Changing a nanobody against a bacterial DUF2383 protein

An asparagine in a loop near the target's N-terminus was the most distinctive residue of this site, a polar group beside a largely hydrophobic stretch of helices. The target was a bacterial DUF2383 domain-containing protein, possibly just one domain of it, and the binder was a 114-residue nanobody. Every structure and every effect on binding described here was computed, and none was measured.

Target sequence: MANKPTPNWQPLTALPLIASLIDGELADGQEHYAALLAARDRPHVLDDATVERSIKLHTEQRDFLGVFAEQLERWRHEQPTDAQRRELDRLEGQLERLRTVLNDILQLAEELKQGTIERVLAKSDLELGIEAMMRMTKGR

Starting nanobody: QVQLQESGGGLVQAGGSLRLSCAASGSLSRHYLMGWYRQAPGKQREFVAISDSRVALIAGSVKGRFTISRDNAKNTVYLQMNSLEPEDTAVYYCNVQQALISYWGQGTQVTVSA

The two are predicted to dock like this:
Amino acid sequence: MANKPTPNWQPLTALPLIASLIDGELADGQEHYAALLAARDRPHVLDDATVERSIKLHTEQRDFLGVFAEQLERWRHEQPTDAQRRELDRLEGQLERLRTVLNDILQLAEELKQGTIERVLAKSDLELGIEAMMRMTKGR
Amino acid sequence: QVQLQESGGGLVQAGGSLRLSCAASGSLSRHYLMGWYRQAPGKQREFVAISDSRVALIAGSVKGRFTISRDNAKNTVYLQMNSLEPEDTAVYYCNVQQALISYWGQGTQVTVSA
């Protein structure tokens, strides 16, 4: 009971606010995925802590998609206007795109994490010393 | 875990104004709603106003008299209440919503005397 608060289901008048949240999360996810793709060719620009934080955050975000989906479904039963129904249809598509991009982020982040582990295990003592120094100068 | 600190409540005469503030701290996502609900004695908690960084909603009963604003750098929401009426007397609760999970402040009393 105390560990998982119940969602605060919103009235249909809050549709523009929930739309803003969903659209913002999708845009942020797409931007993050592009950044991870760019880092794939330049693995020295990502540290392990950043990759692990990305995995944690986007796993939690994916876990909450069902809450948004349930809110949209509840609104379909509250007599939406034709305009509101079209917005609900759009947002369901946005949630599916968000699910896809979160899965892509998590898959790519896991690949980057594995590549980082393999590089550390294969490196000489000198290489590890140089990279530890570089990591300190980048602010960890 | 999100912590909310409310301020600005008090006693005011009808026709007067008050400004409520609420600062959020703790585990905040990049996208969240902040706003205000109120509860008068013997009534259900009711929506007053809520916003994200771009869009705001205000309850019809207070539209034109109340204004919501946010300082996103401080994770702070404000409720400017003008032309107060005795019917606005209530405990005003700050609310943060992340993925529709609500976090509530302890509430601040607003009392409007005739």
């Amino acid at each position: 009971m105390a560990n998982k608060p119940t969602p605060n289901w919103q009235p249909l008048t809050a549709l523009p606010l929930i739309a803003s949240l969903i659209d913002g999360e999708l845009a942020d996810g797409q931007e993050h995925y592009a950044a991870l793709l760019a880092a794939r060719d330049r693995p020295h620009v990502l540290d392990d802590a950043t990759v692990e934080r990305s995995i944690k955050l986007h796993t939690e975000q994916r876990d909450f998609l069902g809450v948004f989906a349930e809110q949209l479904e509840r609104w379909r039963h509250e007599q939406p206007t034709d305009a509101q129904r079209r917005e609900l249809d759009r947002l369901e598509g946005q949630l599916e795109r968000l699910r896809t991009v979160l899965n892509d982020i998590l898959q790519l982040a896991e690949e980057l994490k594995q590549g980082t582990i393999e590089r550390v295990l294969a490196k000489s003592d000198l290489e590890l010393g140089i990279e530890a120094m570089m990591r300190m100068t980048k602010g960890r | 875990q999100v912590q909310l600190q409310e301020s600005g409540g008090g006693l005011v005469q009808a026709g007067g104004s008050l400004r409520l503030s609420c600062a959020a701290s703790g585990s905040l996502s990049r996208h969240y709603l902040m706003g205000w609900y109120r509860q008068a004695p013997g009534k259900q908690r009711e929506f007053v106003a809520i916003s994200d960084s771009r869009v705001a909603l205000i309850a019809g009963s207070v539209k034109g008299r109340f204004t919501i604003s946010r300082d996103n750098a401080k994770n702070t929401v404000y409720l400017q209440m003008n032309s107060l009426e005795p019917e606005d007397t209530a405990v005003y609760y700050c609310n943060v919503q992340q993925a529709l999970i609500s976090y509530w402040g302890q509430g601040t009393q607003v009392t409007v005397s005739a």

Numbering runs sequentially along each chain, without an antibody scheme. In the starting model, CDR3 met that asparagine, target N8, and the nearby helical residues F64, V67 and Q71. CDR2 lay over target L17 and S20, and CDR1 reached the acidic E25 and D28. All changes were in the nanobody, and each mutant was made from the best design so far and compared with it.

The first mutant combined N95I, L100W and S102T in CDR3. N95 had only grazed target N8, whereas S102 hydrogen-bonded to it. L100 made a backbone-to-backbone hydrogen bond with N8 and packed against target W9, V67 and Q71. The mutant came out behind in the prediction. It had no reliable modelled placement on the target, so neither the contacts nor the share of each change could be worked out.

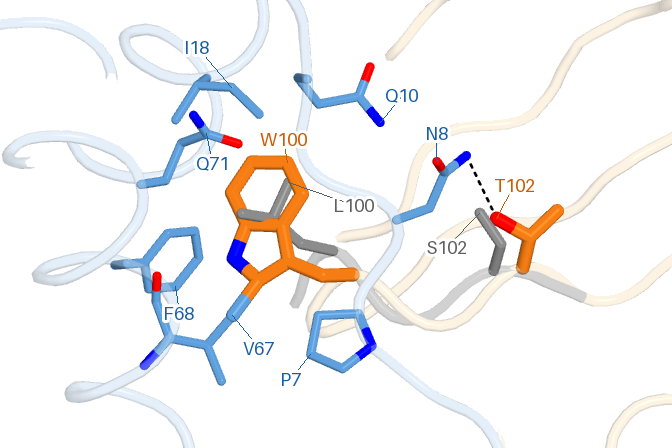
L100W and S102T near target N8, V67, F68 and Q71, with old side chains in gray, new ones in orange and target residues in blue. These views use one predicted model apiece and draw its polar contacts as dashes; the discussion ignores those that don't recur across predictions.

A99N changed a CDR3 alanine that rested against target F64. Predicted affinity increased, and the change was kept. The asparagine also lay against F64 and showed no new hydrogen bond. A somewhat larger side chain may have fitted the space better, but the contacts did not establish why.

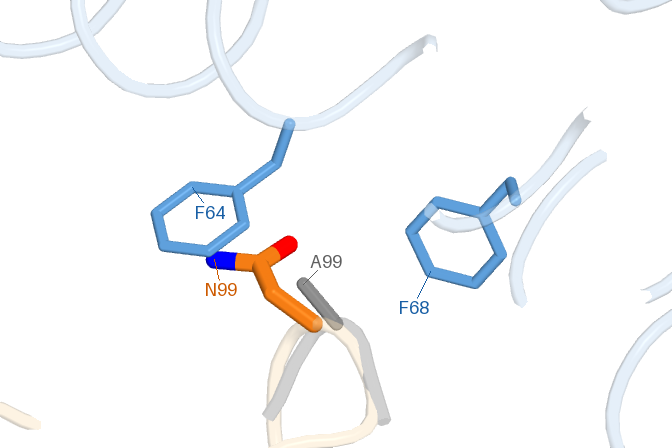
A99N beside target F64 and F68.

S102K replaced the serine that hydrogen-bonded to and packed against target N8. By the model, this mutant was much less likely to bind, and no dependable pose emerged. The long, positively charged lysine may have been a poor substitute for a hydroxyl able to accept a hydrogen bond from the asparagine.

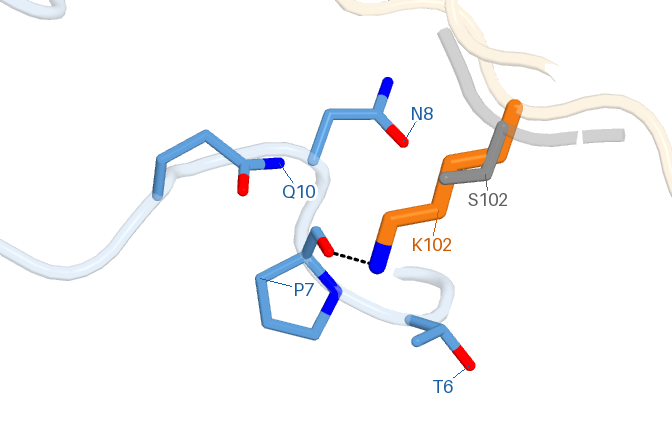
S102K beside target T6, P7, N8 and Q10.

In CDR2, V55T altered a valine that sat on target P16 and L17. The predicted effect was negative. Threonine retained L17 but lost P16, and the neighbouring binder R54 lost its hydrogen bonds to target S20. Threonine has nearly the shape of valine, so the likely problem was a hydroxyl replacing a methyl group on a nonpolar patch.

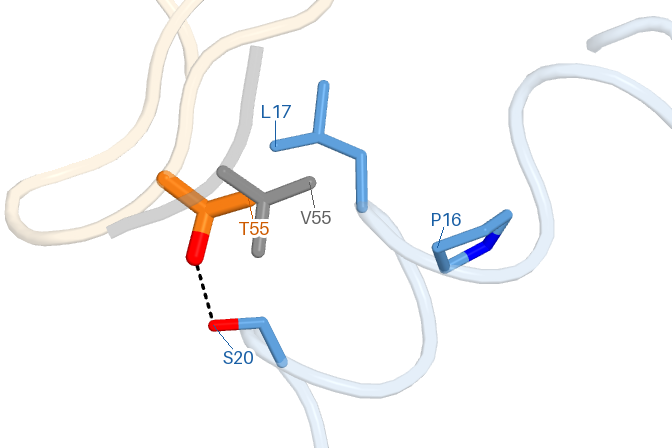
V55T with target P16, L17 and S20.

H31R changed a CDR1 histidine that lay against target G24, E25 and D28, hydrogen-bonding to D28 and the G24 backbone. This mutant came out far ahead in the prediction and became the best design so far. Arginine preserved the backbone bond and the packing on G24 and E25, and it formed a salt bridge with D28. Histidine is mostly neutral near physiological pH, so a full positive charge beside these acidic residues probably explained the gain.

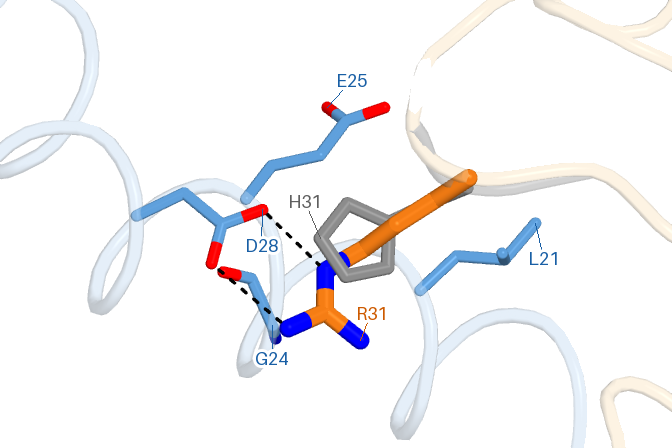
H31R with target L21, G24, E25 and D28.

The next mutant carried I50T and L57Y in CDR2 and N99I in CDR3. I50 had made marginal contact with target L17, binder L57 had covered T13, A14 and L17, and N99 had touched F64. Predicted affinity decreased sharply. The nanobody shifted, leaving T50 and Y57 without stable contacts and placing I99 against target L21, I22, E25 and F68.

New polar contacts appeared, including a salt bridge from binder R30 to target E31. However, binder R31 left target E25, D52 lost its bond to S20, and V55 left P16. The new contacts apparently did not make up for the old arrangement, though no single change could be blamed.

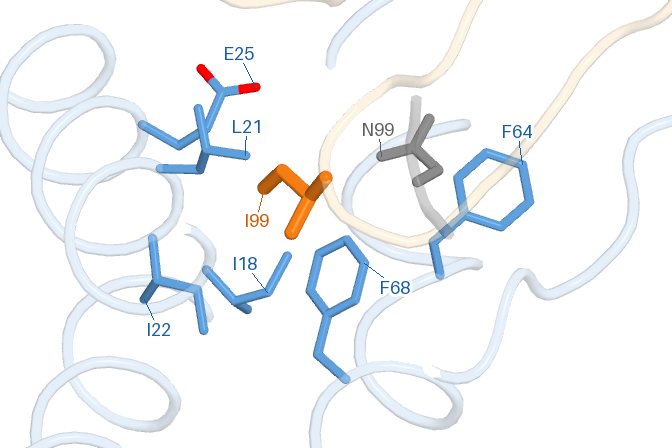
N99I among target I18, L21, I22, E25, F64 and F68.

I101W changed a CDR3 isoleucine that touched target P5, P7 and F64. The change was expected to hurt considerably. Tryptophan still reached P5 and F64 but no longer P7, suggesting that its broad, rigid ring fitted poorly between the target's loop and helix.

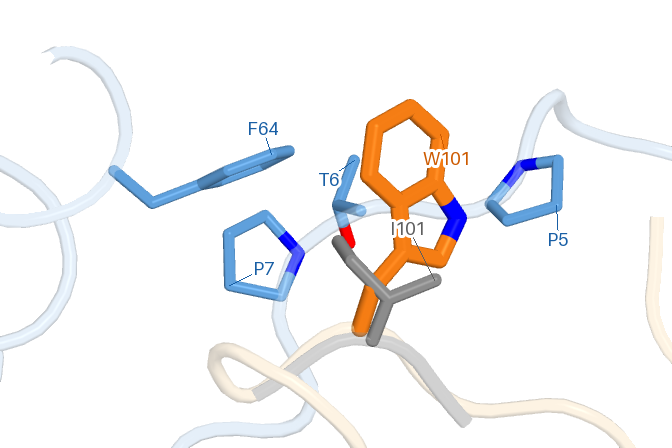
I101W with target P5, T6, P7 and F64.

I50V shortened the isoleucine that only brushed target L17. The model made this mutant less likely to bind. Valine nevertheless packed against L17, so the contacts did not account for the loss.

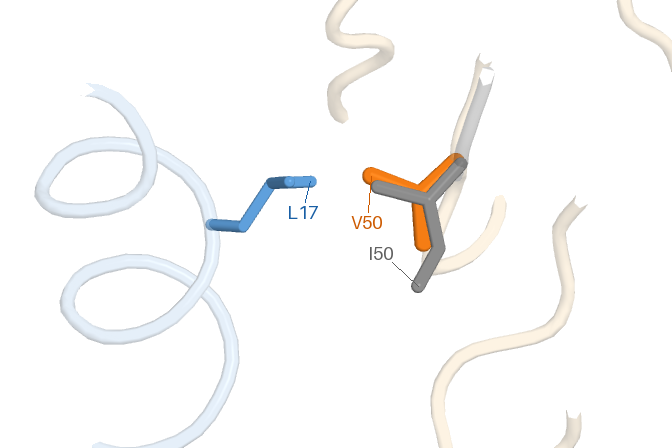
I50V next to target L17.

R31Y replaced the arginine that bridged to target D28, bonded to the G24 backbone and lay against G24 and E25. The predicted effect was strongly negative. Tyrosine kept the backbone bond, packed on L21, G24, E25 and D28, and hydrogen-bonded to D28, but it could not form a salt bridge. Both histidine and tyrosine had now fared much worse than arginine, which pointed to charge mattering more here than broad packing by a ring.

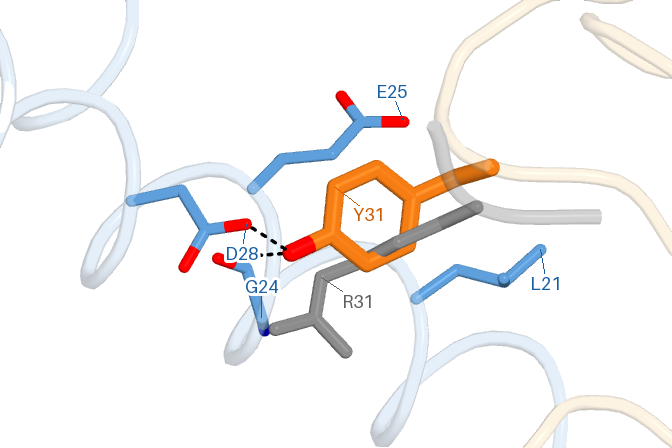
R31Y with target L21, G24, E25 and D28.

R30D reversed the charge of the adjacent CDR1 arginine, which also packed against target D28 and formed a salt bridge with it. Predicted affinity decreased. The new aspartate sat close to D28, so repulsion between the carboxylates was a likely cause.

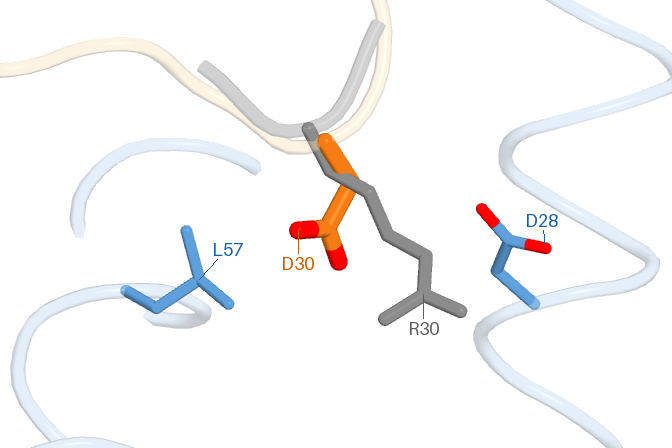
R30D with the target's D28 and L57.

D52E lengthened a CDR2 aspartate that hydrogen-bonded to target S20. This change was expected to help, and it was carried forward. Glutamate kept the bond and also packed against target L17, S20 and L21. Elsewhere, binder R31 gained contact with L21 and V55 with S20, while L33 lost its packing on L21 and S102 its packing on N8. The extra methylene probably let the side chain lie along the helix while keeping its polar partner.

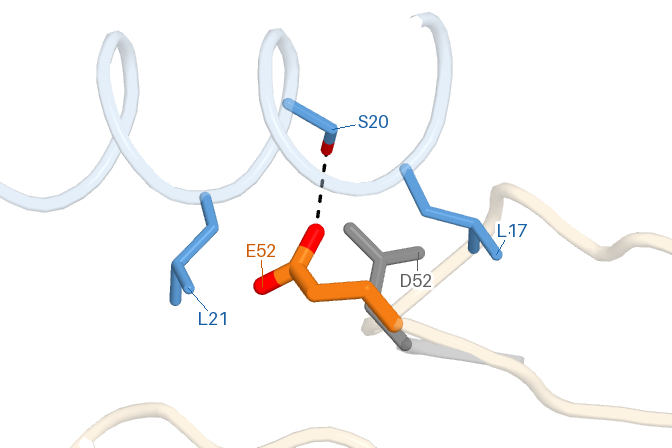
D52E with target L17, S20 and L21.

S29F changed a CDR1 serine that had no consistent contact with the target. The prediction was essentially unchanged, and the serine stayed. Phenylalanine reached target E60, but an aromatic ring against a charged residue at the edge of the site seemed to offer little.

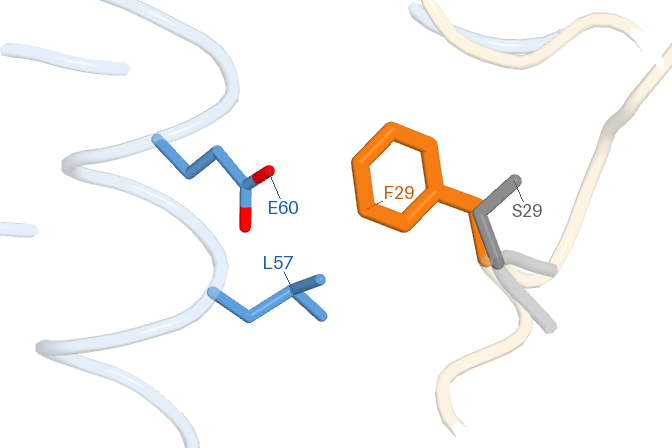
S29F with the target's L57 and E60.

Another mutant combined I50L, L100F and S102E. I50 had packed against target L17, and S102 had hydrogen-bonded to N8. L100 had made the backbone bond with N8 while touching W9, V67, F68 and Q71. Together, the changes had a positive predicted effect, and all three entered the best design so far.

L50 remained on L17. F100 retained the backbone bond and V67, F68 and Q71, lost W9, and reached P7 and I18. E102 both bonded to and packed against N8. Binder Q97 also gained a hydrogen bond to N8, and E52 gained one to the target L21 backbone. Better filling of the hydrophobic pocket and firmer bonding around N8 were both plausible reasons, but none of these changes was tested alone.

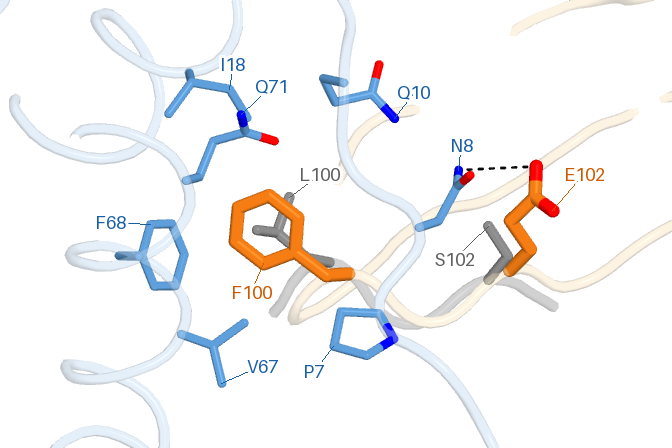
L100F and S102E with target P7, N8, Q10, I18, V67, F68 and Q71.

N99L changed the asparagine lying against target F64. The mutant fell behind in the prediction. Leucine still touched F64, but binder F100 lost contact with target I18, so the leucine may have displaced its neighbour. Asparagine had now outperformed both alanine and leucine, suggesting that fit within CDR3 mattered more than hydrophobicity, even beside a phenylalanine.

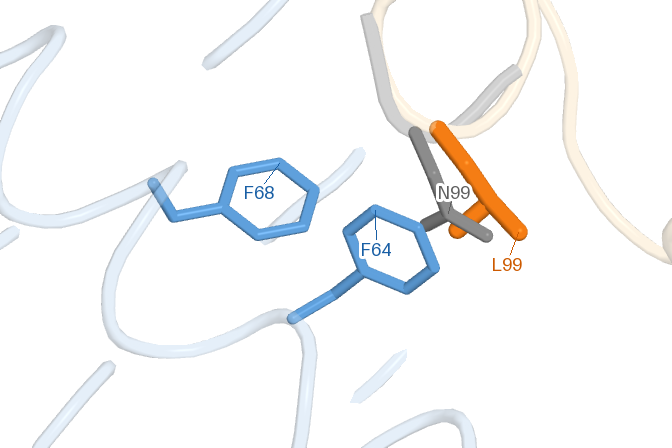
N99L beside target F64 and F68.

E52M replaced the glutamate that packed on target S20 and L21 and hydrogen-bonded to S20 and the L21 backbone. Binding became far less likely by the model, which could not place the nanobody with confidence. Methionine has similar reach but is a poor hydrogen-bond partner. Taken with D52E, this suggested that length was useful here only with a polar end such as a carboxylate.

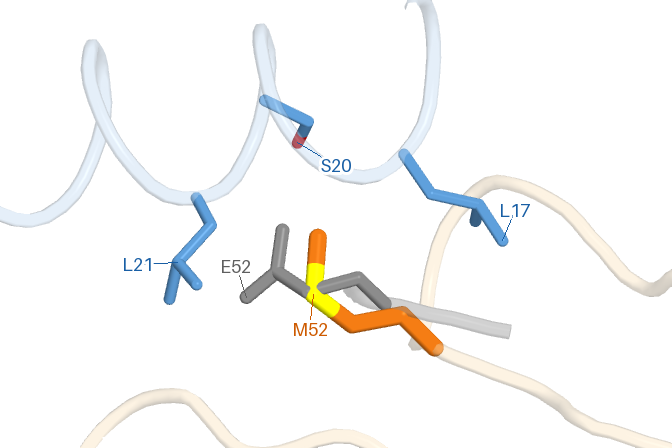
E52M with target L17, S20 and L21.

R30Q removed the charge from the arginine that packed against and bridged to target D28. Predicted affinity stayed about level, and arginine was retained. Glutamine packed against D28 and hydrogen-bonded to it, while binder L57 lost contact with target T13. A neutral donor therefore seemed sufficient at position 30, where aspartate had done worse.

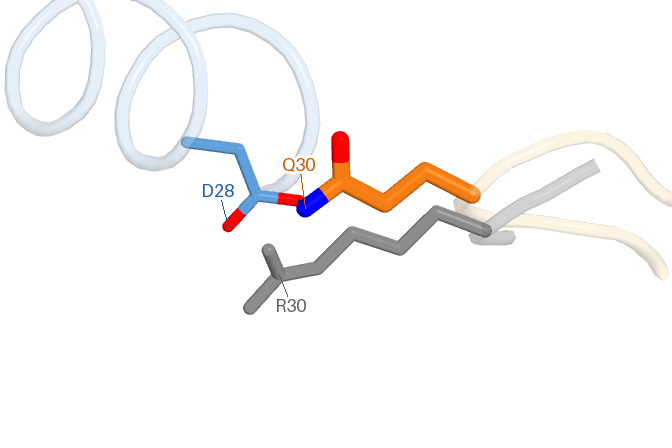
R30Q next to target D28.

The best design overall carried H31R, I50L, D52E, A99N, L100F and S102E. It came out far ahead of the starting nanobody in the prediction, and its interface was modelled with confidence.

Final nanobody: QVQLQESGGGLVQAGGSLRLSCAASGSLSRRYLMGWYRQAPGKQREFVALSESRVALIAGSVKGRFTISRDNAKNTVYLQMNSLEPEDTAVYYCNVQQNFIEYWGQGTQVTVSA

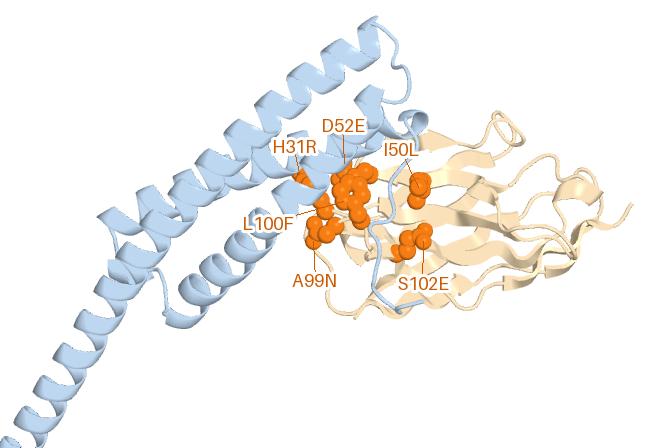
The whole final complex, with the target in pale blue, the nanobody in pale orange and the side chains that differ from the start as orange spheres.

The predictions favored a binder that matched three neighbouring parts of this target. At the acidic end, they favored arginine at binder position 31, bridging to target D28 and bonding to the G24 backbone, over histidine or tyrosine. Position 30 accepted arginine or glutamine, but a negative charge there was disfavored.

Along the middle of that helix, they favored glutamate at binder position 52, bonding to target S20 and lying against L21, with aspartate behind and methionine far behind. Around it, the nonpolar binder residues L33, L50, V55 and L57 covered target L21, L17, P16, A14 and T13. Valine at 50 and threonine at 55 were changes to avoid.

In CDR3, the favored design had asparagine at 99 against target F64 and phenylalanine at 100 against P7, I18, V67, F68 and Q71. Binder Q97, E102 and the backbone of F100 hydrogen-bonded to target N8. The support for L50, F100 and E102 applied only to their combination. The predictions argued against leucine at 99 and strongly against tryptophan at 101 or lysine at 102, so added bulk or hydrophobicity alone was a poor guide to this site.